# Side-chain replacements in a minibinder against a Microcystis chagasin-domain protein

The target was the proteinase inhibitor I42 chagasin domain-containing protein from Microcystis.

Target sequence: MSHSFTLQNNGSSTELSMGEVFDVVLAENPTTGYRWILDVSPSQAIVLVSDEFDEFTVSGEGIGTGGQRRFLLRAGYPGAFVITLRCCREWESATPAIKTFTLTGVVS

Starting binder: SIEELLRRLNEFLAKYGYRIDVERLRLVGPEGVWSAKILPYAIHFYKDGRWAAYFSYEEIRDVVEDRDPKLKEYFLSVFKRILQ

Predicted complex (target, then binder):
Amino acid sequence: MSHSFTLQNNGSSTELSMGEVFDVVLAENPTTGYRWILDVSPSQAIVLVSDEFDEFTVSGEGIGTGGQRRFLLRAGYPGAFVITLRCCREWESATPAIKTFTLTGVVS
Amino acid sequence: SIEELLRRLNEFLAKYGYRIDVERLRLVGPEGVWSAKILPYAIHFYKDGRWAAYFSYEEIRDVVEDRDPKLKEYFLSVFKRILQ
């Protein structure tokens, strides 16, 4: 069963079948320098298929604010996993993230 | 101005074997060619039709004016990731 996760799902948990594809879609403003950085633990559990930026182009929401990062992911190995996305400046790794997204679960 | 910033970026990148083809919106370097898209507040870079990265104009200015050495290292590393 395919899933799409957004910031509303922060802190949730899920169950995935081997090979299942899903995405995490989070708002991101290019002008700030803060970007979502993906971490998967254990690293083999979830495979990153693609990482894209989609511009906001409709509704007038977020005037001049950018768009969304879309992380397309696939369940790749059985077992428990944690997906963490931190909104930070990657070149400033000691600097705390301004936002965090966490998704936990089990691949079976 | 964006034209002035791109000229400065091109001069900066030349030291590392890159150049910007402003007319075709391409960054040409040792690891290949990236296409670019100029958007409000940022430049987006694509490789082989896939989005790869963006940098805001303020970040680009910080790089070319050598105001943030770690950002400079990160900026250059983005274009080297294609080989991974």

All structures here, and every gain, loss or unchanged result, were estimated by computation rather than measured.

## W51→F

The replacement W51→F likely disfavored complex formation, and strongly. In the starting design, which served as the template, W51 on the binder's fifth strand lay against target D51, E52, F53 and R69. The variant could not be placed reliably, suggesting that a single ring covered too little of this patch.

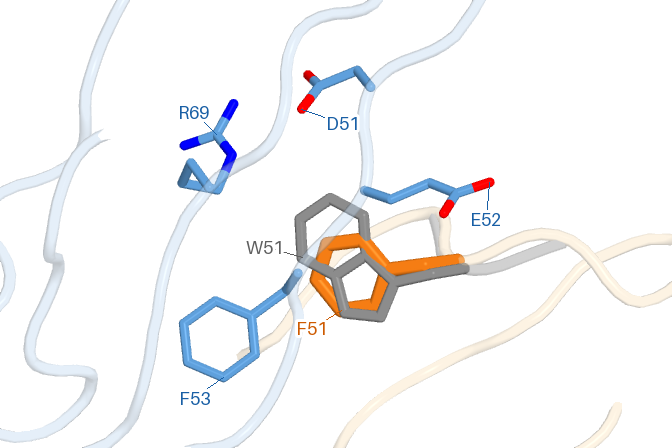
W51→F overlaid on the template's pose, with the old side chain gray, the new one orange and target D51, E52, F53 and R69 blue. The close-ups each come from a single predicted structure, whose polar contacts are dashed; a bond that most other predictions lack is treated as absent in the text.

## L71→S

For L71→S, the predicted verdict on binding was very unfavorable. L71, in the binder's third helix, had rested on W91 in a target loop. A small, polar serine probably could not cover that indole, and no dependable binding mode emerged.

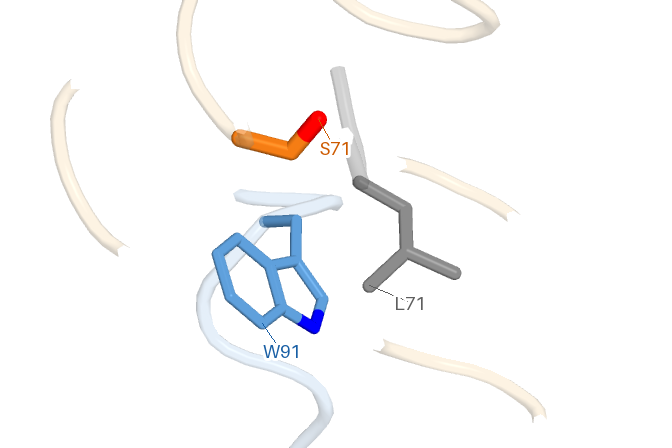
L71→S beside target W91.

## R19→Y/W51→Y

Variant R19→Y/W51→Y gave a large loss in predicted affinity. Binder R19, on the first strand, had no lasting target contact, whereas W51 covered the patch around target F53. Losing tryptophan was the likelier reason the complex became uncertain, although the replacements were not separated.

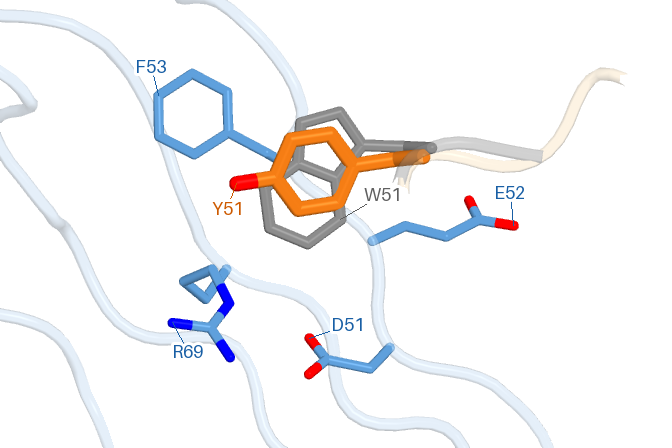
W51→Y overlaid on the template's pose, with target D51, E52, F53 and R69.

## Y54→D

With Y54→D, the complex was expected to form far less readily. Y54, on the binder's fifth strand, had hydrogen-bonded to target E28, packed against E28, P30, R35 and F53, and made a backbone hydrogen bond to R35. Aspartate removed the ring and would bring negative charge near E28, plausibly explaining the lack of a convincing fit.

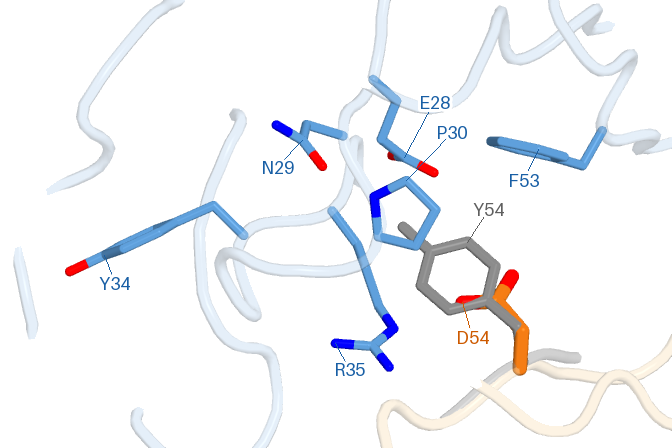
Y54→D overlaid on the template's pose, near target E28, P30, R35 and F53.

## L71→G

In the predictions, L71→G seemed to hurt binding badly. Glycine offered nothing to replace leucine against target W91 and may also have loosened the helix. As with serine, the binder's placement was unresolved.

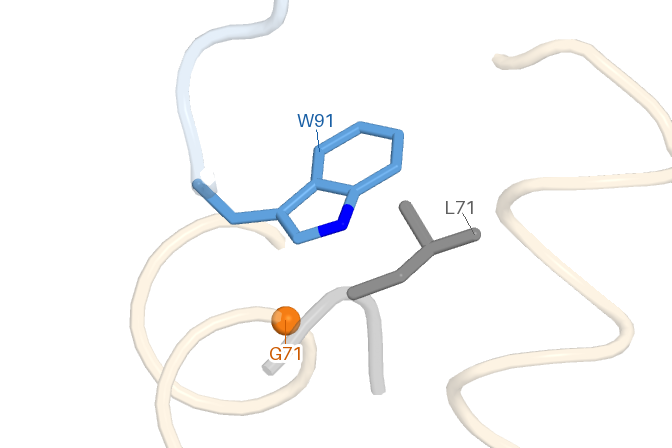
L71→G beside target W91.

## H44→F

H44→F likely left complex formation about unchanged. On the binder's fourth strand, either ring packed against target F53, so the two appeared interchangeable. A salt bridge from binder R81 to target E90 disappeared, and the template kept histidine.

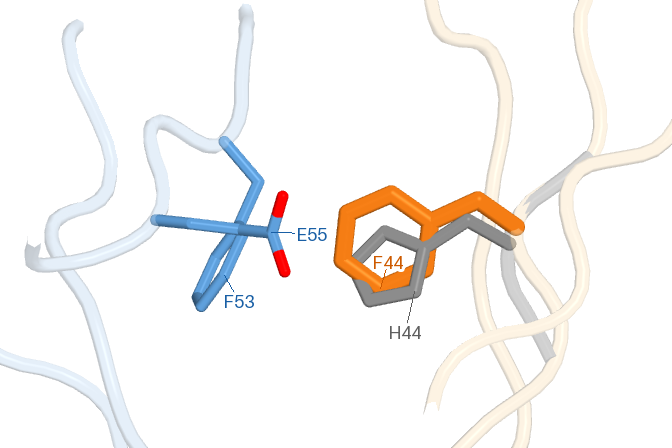
H44→F with target F53 and E55.

## Y41→E/E59→L

The computed verdict on Y41→E/E59→L was strongly unfavorable. The binder's loop residue Y41 had touched target T31, while E59, in its second helix, formed a salt bridge with target R35. Losing either interaction could have left the variant without a credible position.

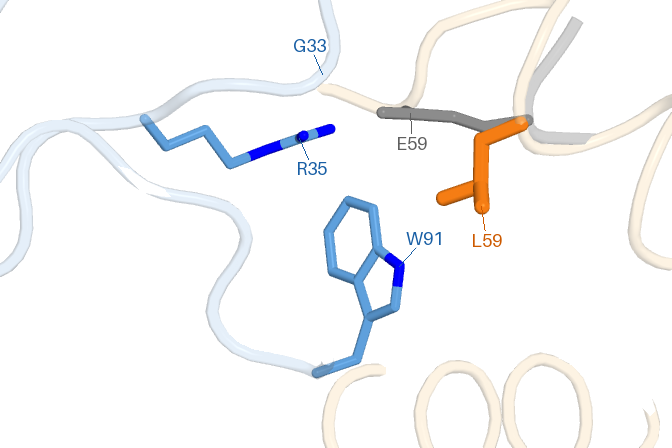
E59→L overlaid on the template's pose, with target G33, R35 and W91.

## E59→H

E59→H alone brought a steep drop in predicted affinity. Histidine, being mostly uncharged, could not reproduce the salt bridge to target R35, and no reliable complex was found. This suggested that the acid mattered in its own right.

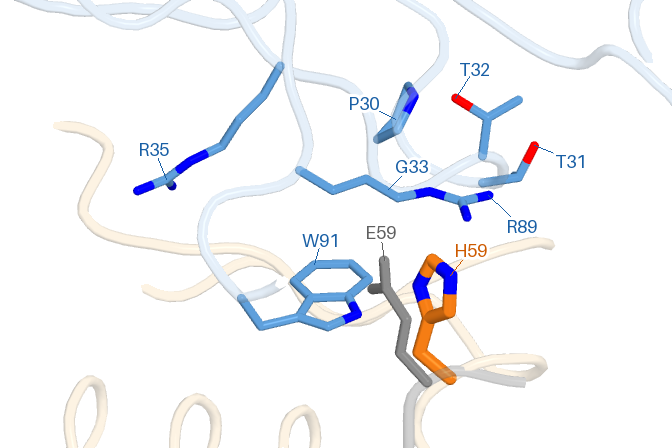
E59→H with surrounding target residues, including G33, R35 and W91.

## A53→T

With A53→T, the complex was predicted to form more readily, and this variant became the template. Neither residue at this fifth-strand position held a steady target contact, although binder R50 gained a hydrogen bond to the backbone of target V49. Threonine's branched side chain suits β-strands, so it may have steadied the strand bearing W51 and Y54.

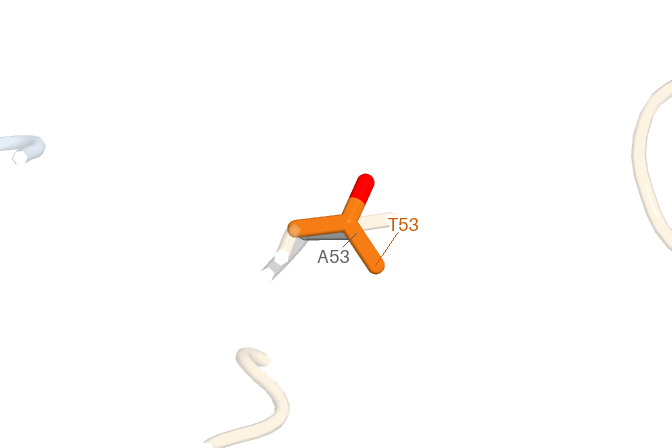
A53→T, with no target residue close enough to draw.

## K37→F/W51→Y

K37→F/W51→Y likely impaired complex formation severely. K37, on the binder's third strand, had no persistent partner in the template, while W51 spanned target D51 to F53 and R69. The resulting uncertain placement again fitted a need for tryptophan, though K37→F could have contributed.

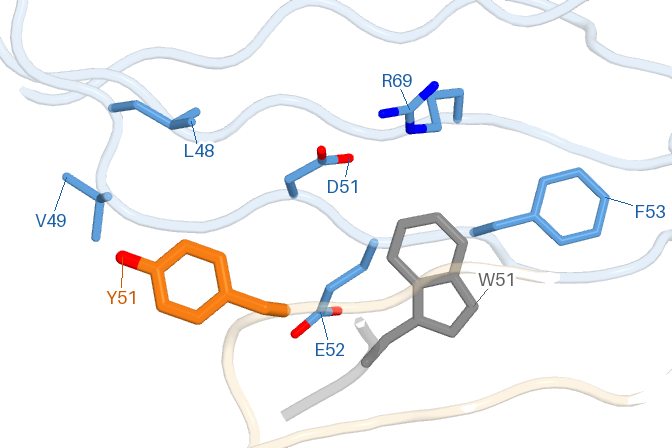
W51→Y with target L48, V49, D51, E52, F53 and R69.

## Y54→K/S56→F

For Y54→K/S56→F, the modelled verdict was heavily unfavorable. Lysine removed the binder ring lodged among target E28, P30, R35 and F53, and phenylalanine added bulk where S56, on the same strand, had only grazed target P30, T31 and R35. Either might explain why no clear arrangement emerged.

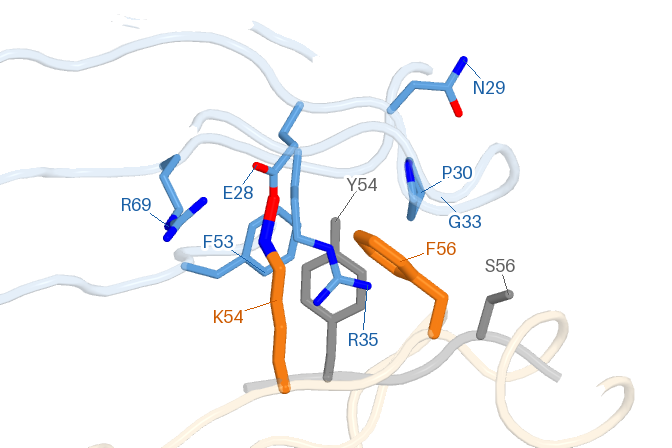
Y54→K/S56→F near target E28, P30, R35 and F53.

## H44→F on the T53 template

On the T53 template, H44→F gave roughly equal predicted affinity and was not retained. Phenylalanine preserved histidine's packing against target F53. Hydrogen bonds from binder R50 to the target V49 backbone and from binder Y74 to target E90 were lost at little apparent cost.

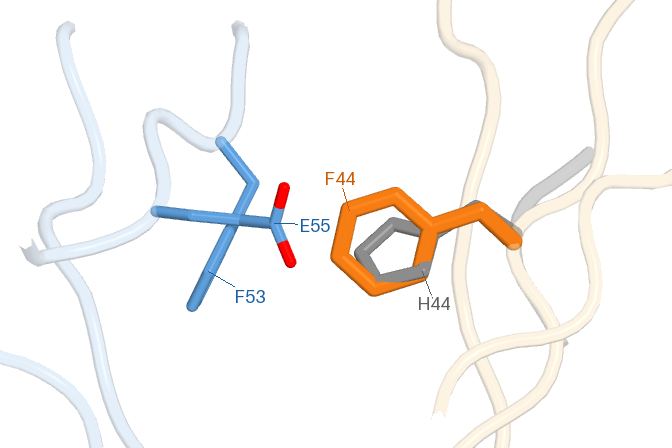
H44→F beside target F53 and E55.

## Y54→F

After Y54→F, the complex was expected to form much less readily. The ring remained, but the hydroxyl available to bond with target E28 was gone, and the binder had no trustworthy placement. Aromatic packing alone therefore seemed insufficient here.

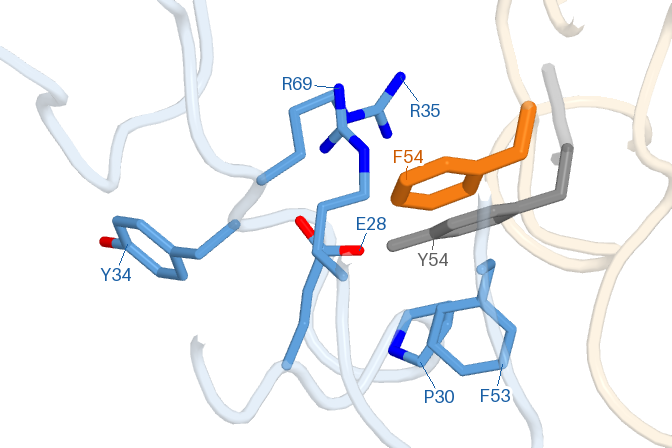
Y54→F among target E28, P30, Y34, R35, F53 and R69.

## F55→Y

F55→Y appeared to hurt predicted binding greatly. F55, on the binder's fifth strand, had only brushed target R35, which did not explain why the variant lacked a well-defined complex. The added hydroxyl may have disturbed the binder's own packing.

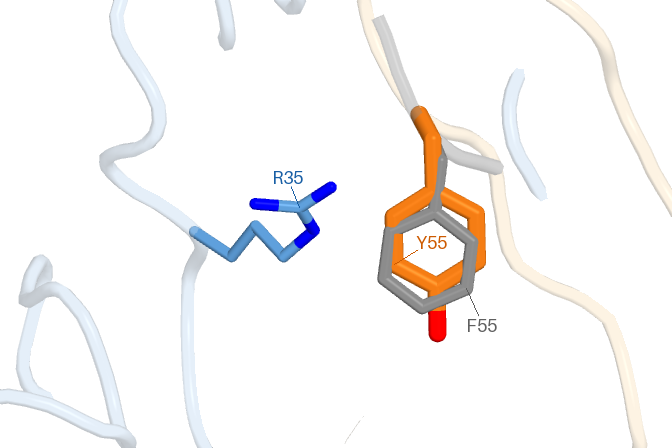
F55→Y overlaid on the template's pose, beside target R35.

## S56→Y/K70→I

S56→Y/K70→I likely disfavored complex formation by a wide margin. Binder S56 had skimmed target P30, T31 and R35, and K70 in the third helix had leaned on target W91. Crowding by tyrosine or loss of lysine's long side chain could each account for the unsettled placement.

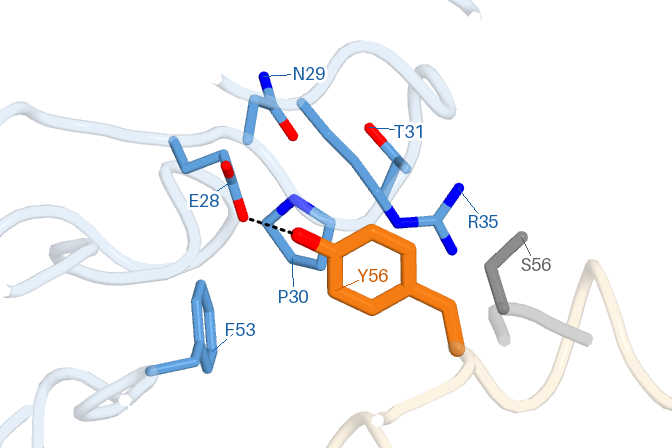
S56→Y near target P30, T31 and R35.

## L9→A/H44→F

The predicted verdict on L9→A/H44→F was favorable, and both replacements entered the template. Position 9, in the binder's first helix, had no stable target contact before or after. F44 kept the packing on target F53, while binder Y74 lost its hydrogen bond to target E90. Since H44→F alone had been neutral on this template, the gain pointed to L9→A, by itself or together with F44, but the contacts did not explain it.

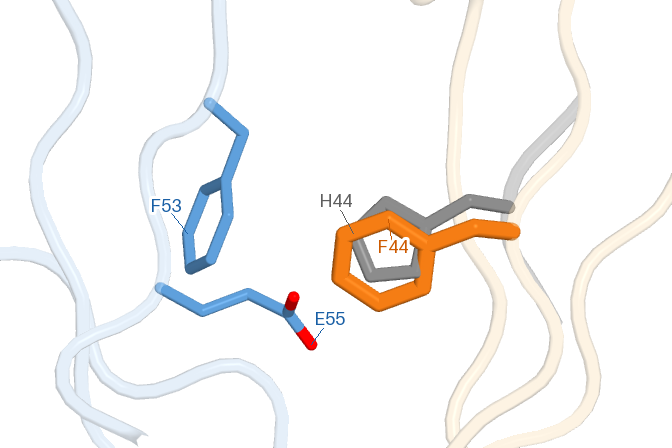
H44→F next to target F53 and E55.

## Y74→G

Variant Y74→G showed a large loss of computed affinity. Y74, in the binder's third helix, had packed against target E90 and W91, whereas glycine scarcely reached W91, and binder K70 lost its contact there too. Binder F55, S56 and E59 picked up contacts with target W91, T31 and G33, respectively, and binder D68 no longer sat near the like-charged target E92. These shifts apparently could not make up for the missing ring.

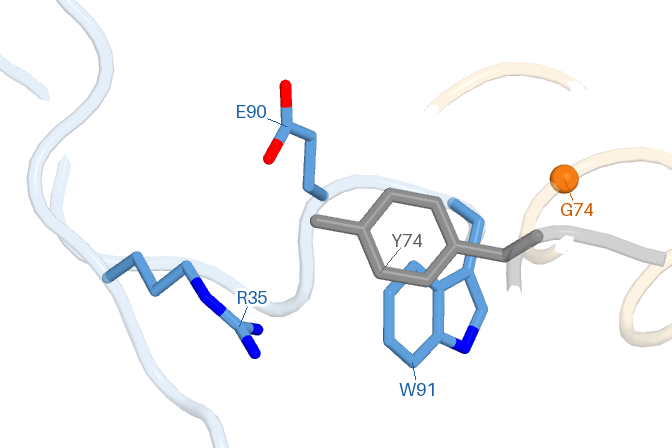
Y74→G with target R35, E90 and W91.

## W34→V

With W34→V, the modelled complex formed more readily, and the replacement was kept. Neither side chain, on the binder's third strand, engaged the target consistently, so the contacts offered no explanation. Valine's preference for strands may have helped the fold.

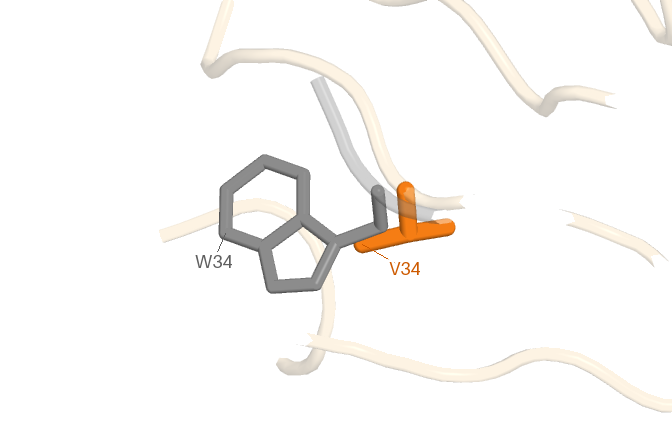
W34→V, with no target residue near enough to show.

## The resulting design and the target's preferences

The best design carried L9→A/W34→V/H44→F/A53→T and was predicted to be far better than the start, with a confidently modelled interface.

Final binder: SIEELLRRANEFLAKYGYRIDVERLRLVGPEGVVSAKILPYAIFFYKDGRWATYFSYEEIRDVVEDRDPKLKEYFLSVFKRILQ

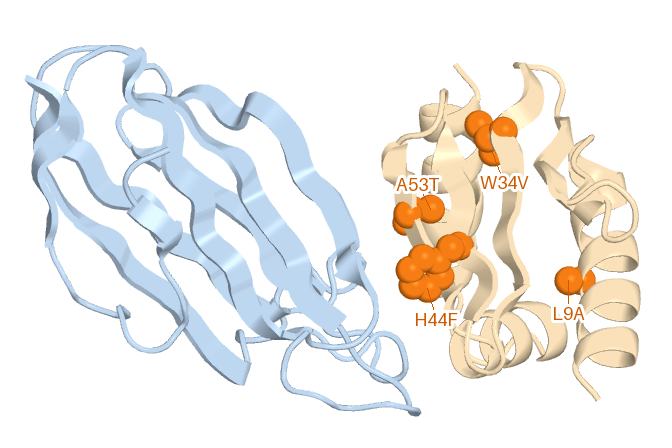
The whole final complex, with the target pale blue, the binder pale orange and side chains differing from the start as orange spheres.

Some unchanged binder residues had acquired new partners. K37 formed a salt bridge with target E55, and R50 one with target E52. Y41 hydrogen-bonded to target E55 and lay against P30, T31 and T65.

Overall, the predictions favored a binder strand presenting tryptophan at 51 to target D51, E52, F53 and R69, and tyrosine at 54, with its hydroxyl, to target E28. They also favored an acid at 59 opposite target R35, and leucine at 71 and tyrosine at 74 against target W91. Either histidine or phenylalanine at 44 served against target F53.

They argued against shrinking the side chains at 51, 54, 71 or 74, removing the charge at 59, or adding a hydroxyl at 55. Bulky rings at 56 were suspect, though tested only in pairs. The predicted gains came with those anchors intact and with replacements at 9, 34 and 53, positions that made no steady contact with the target.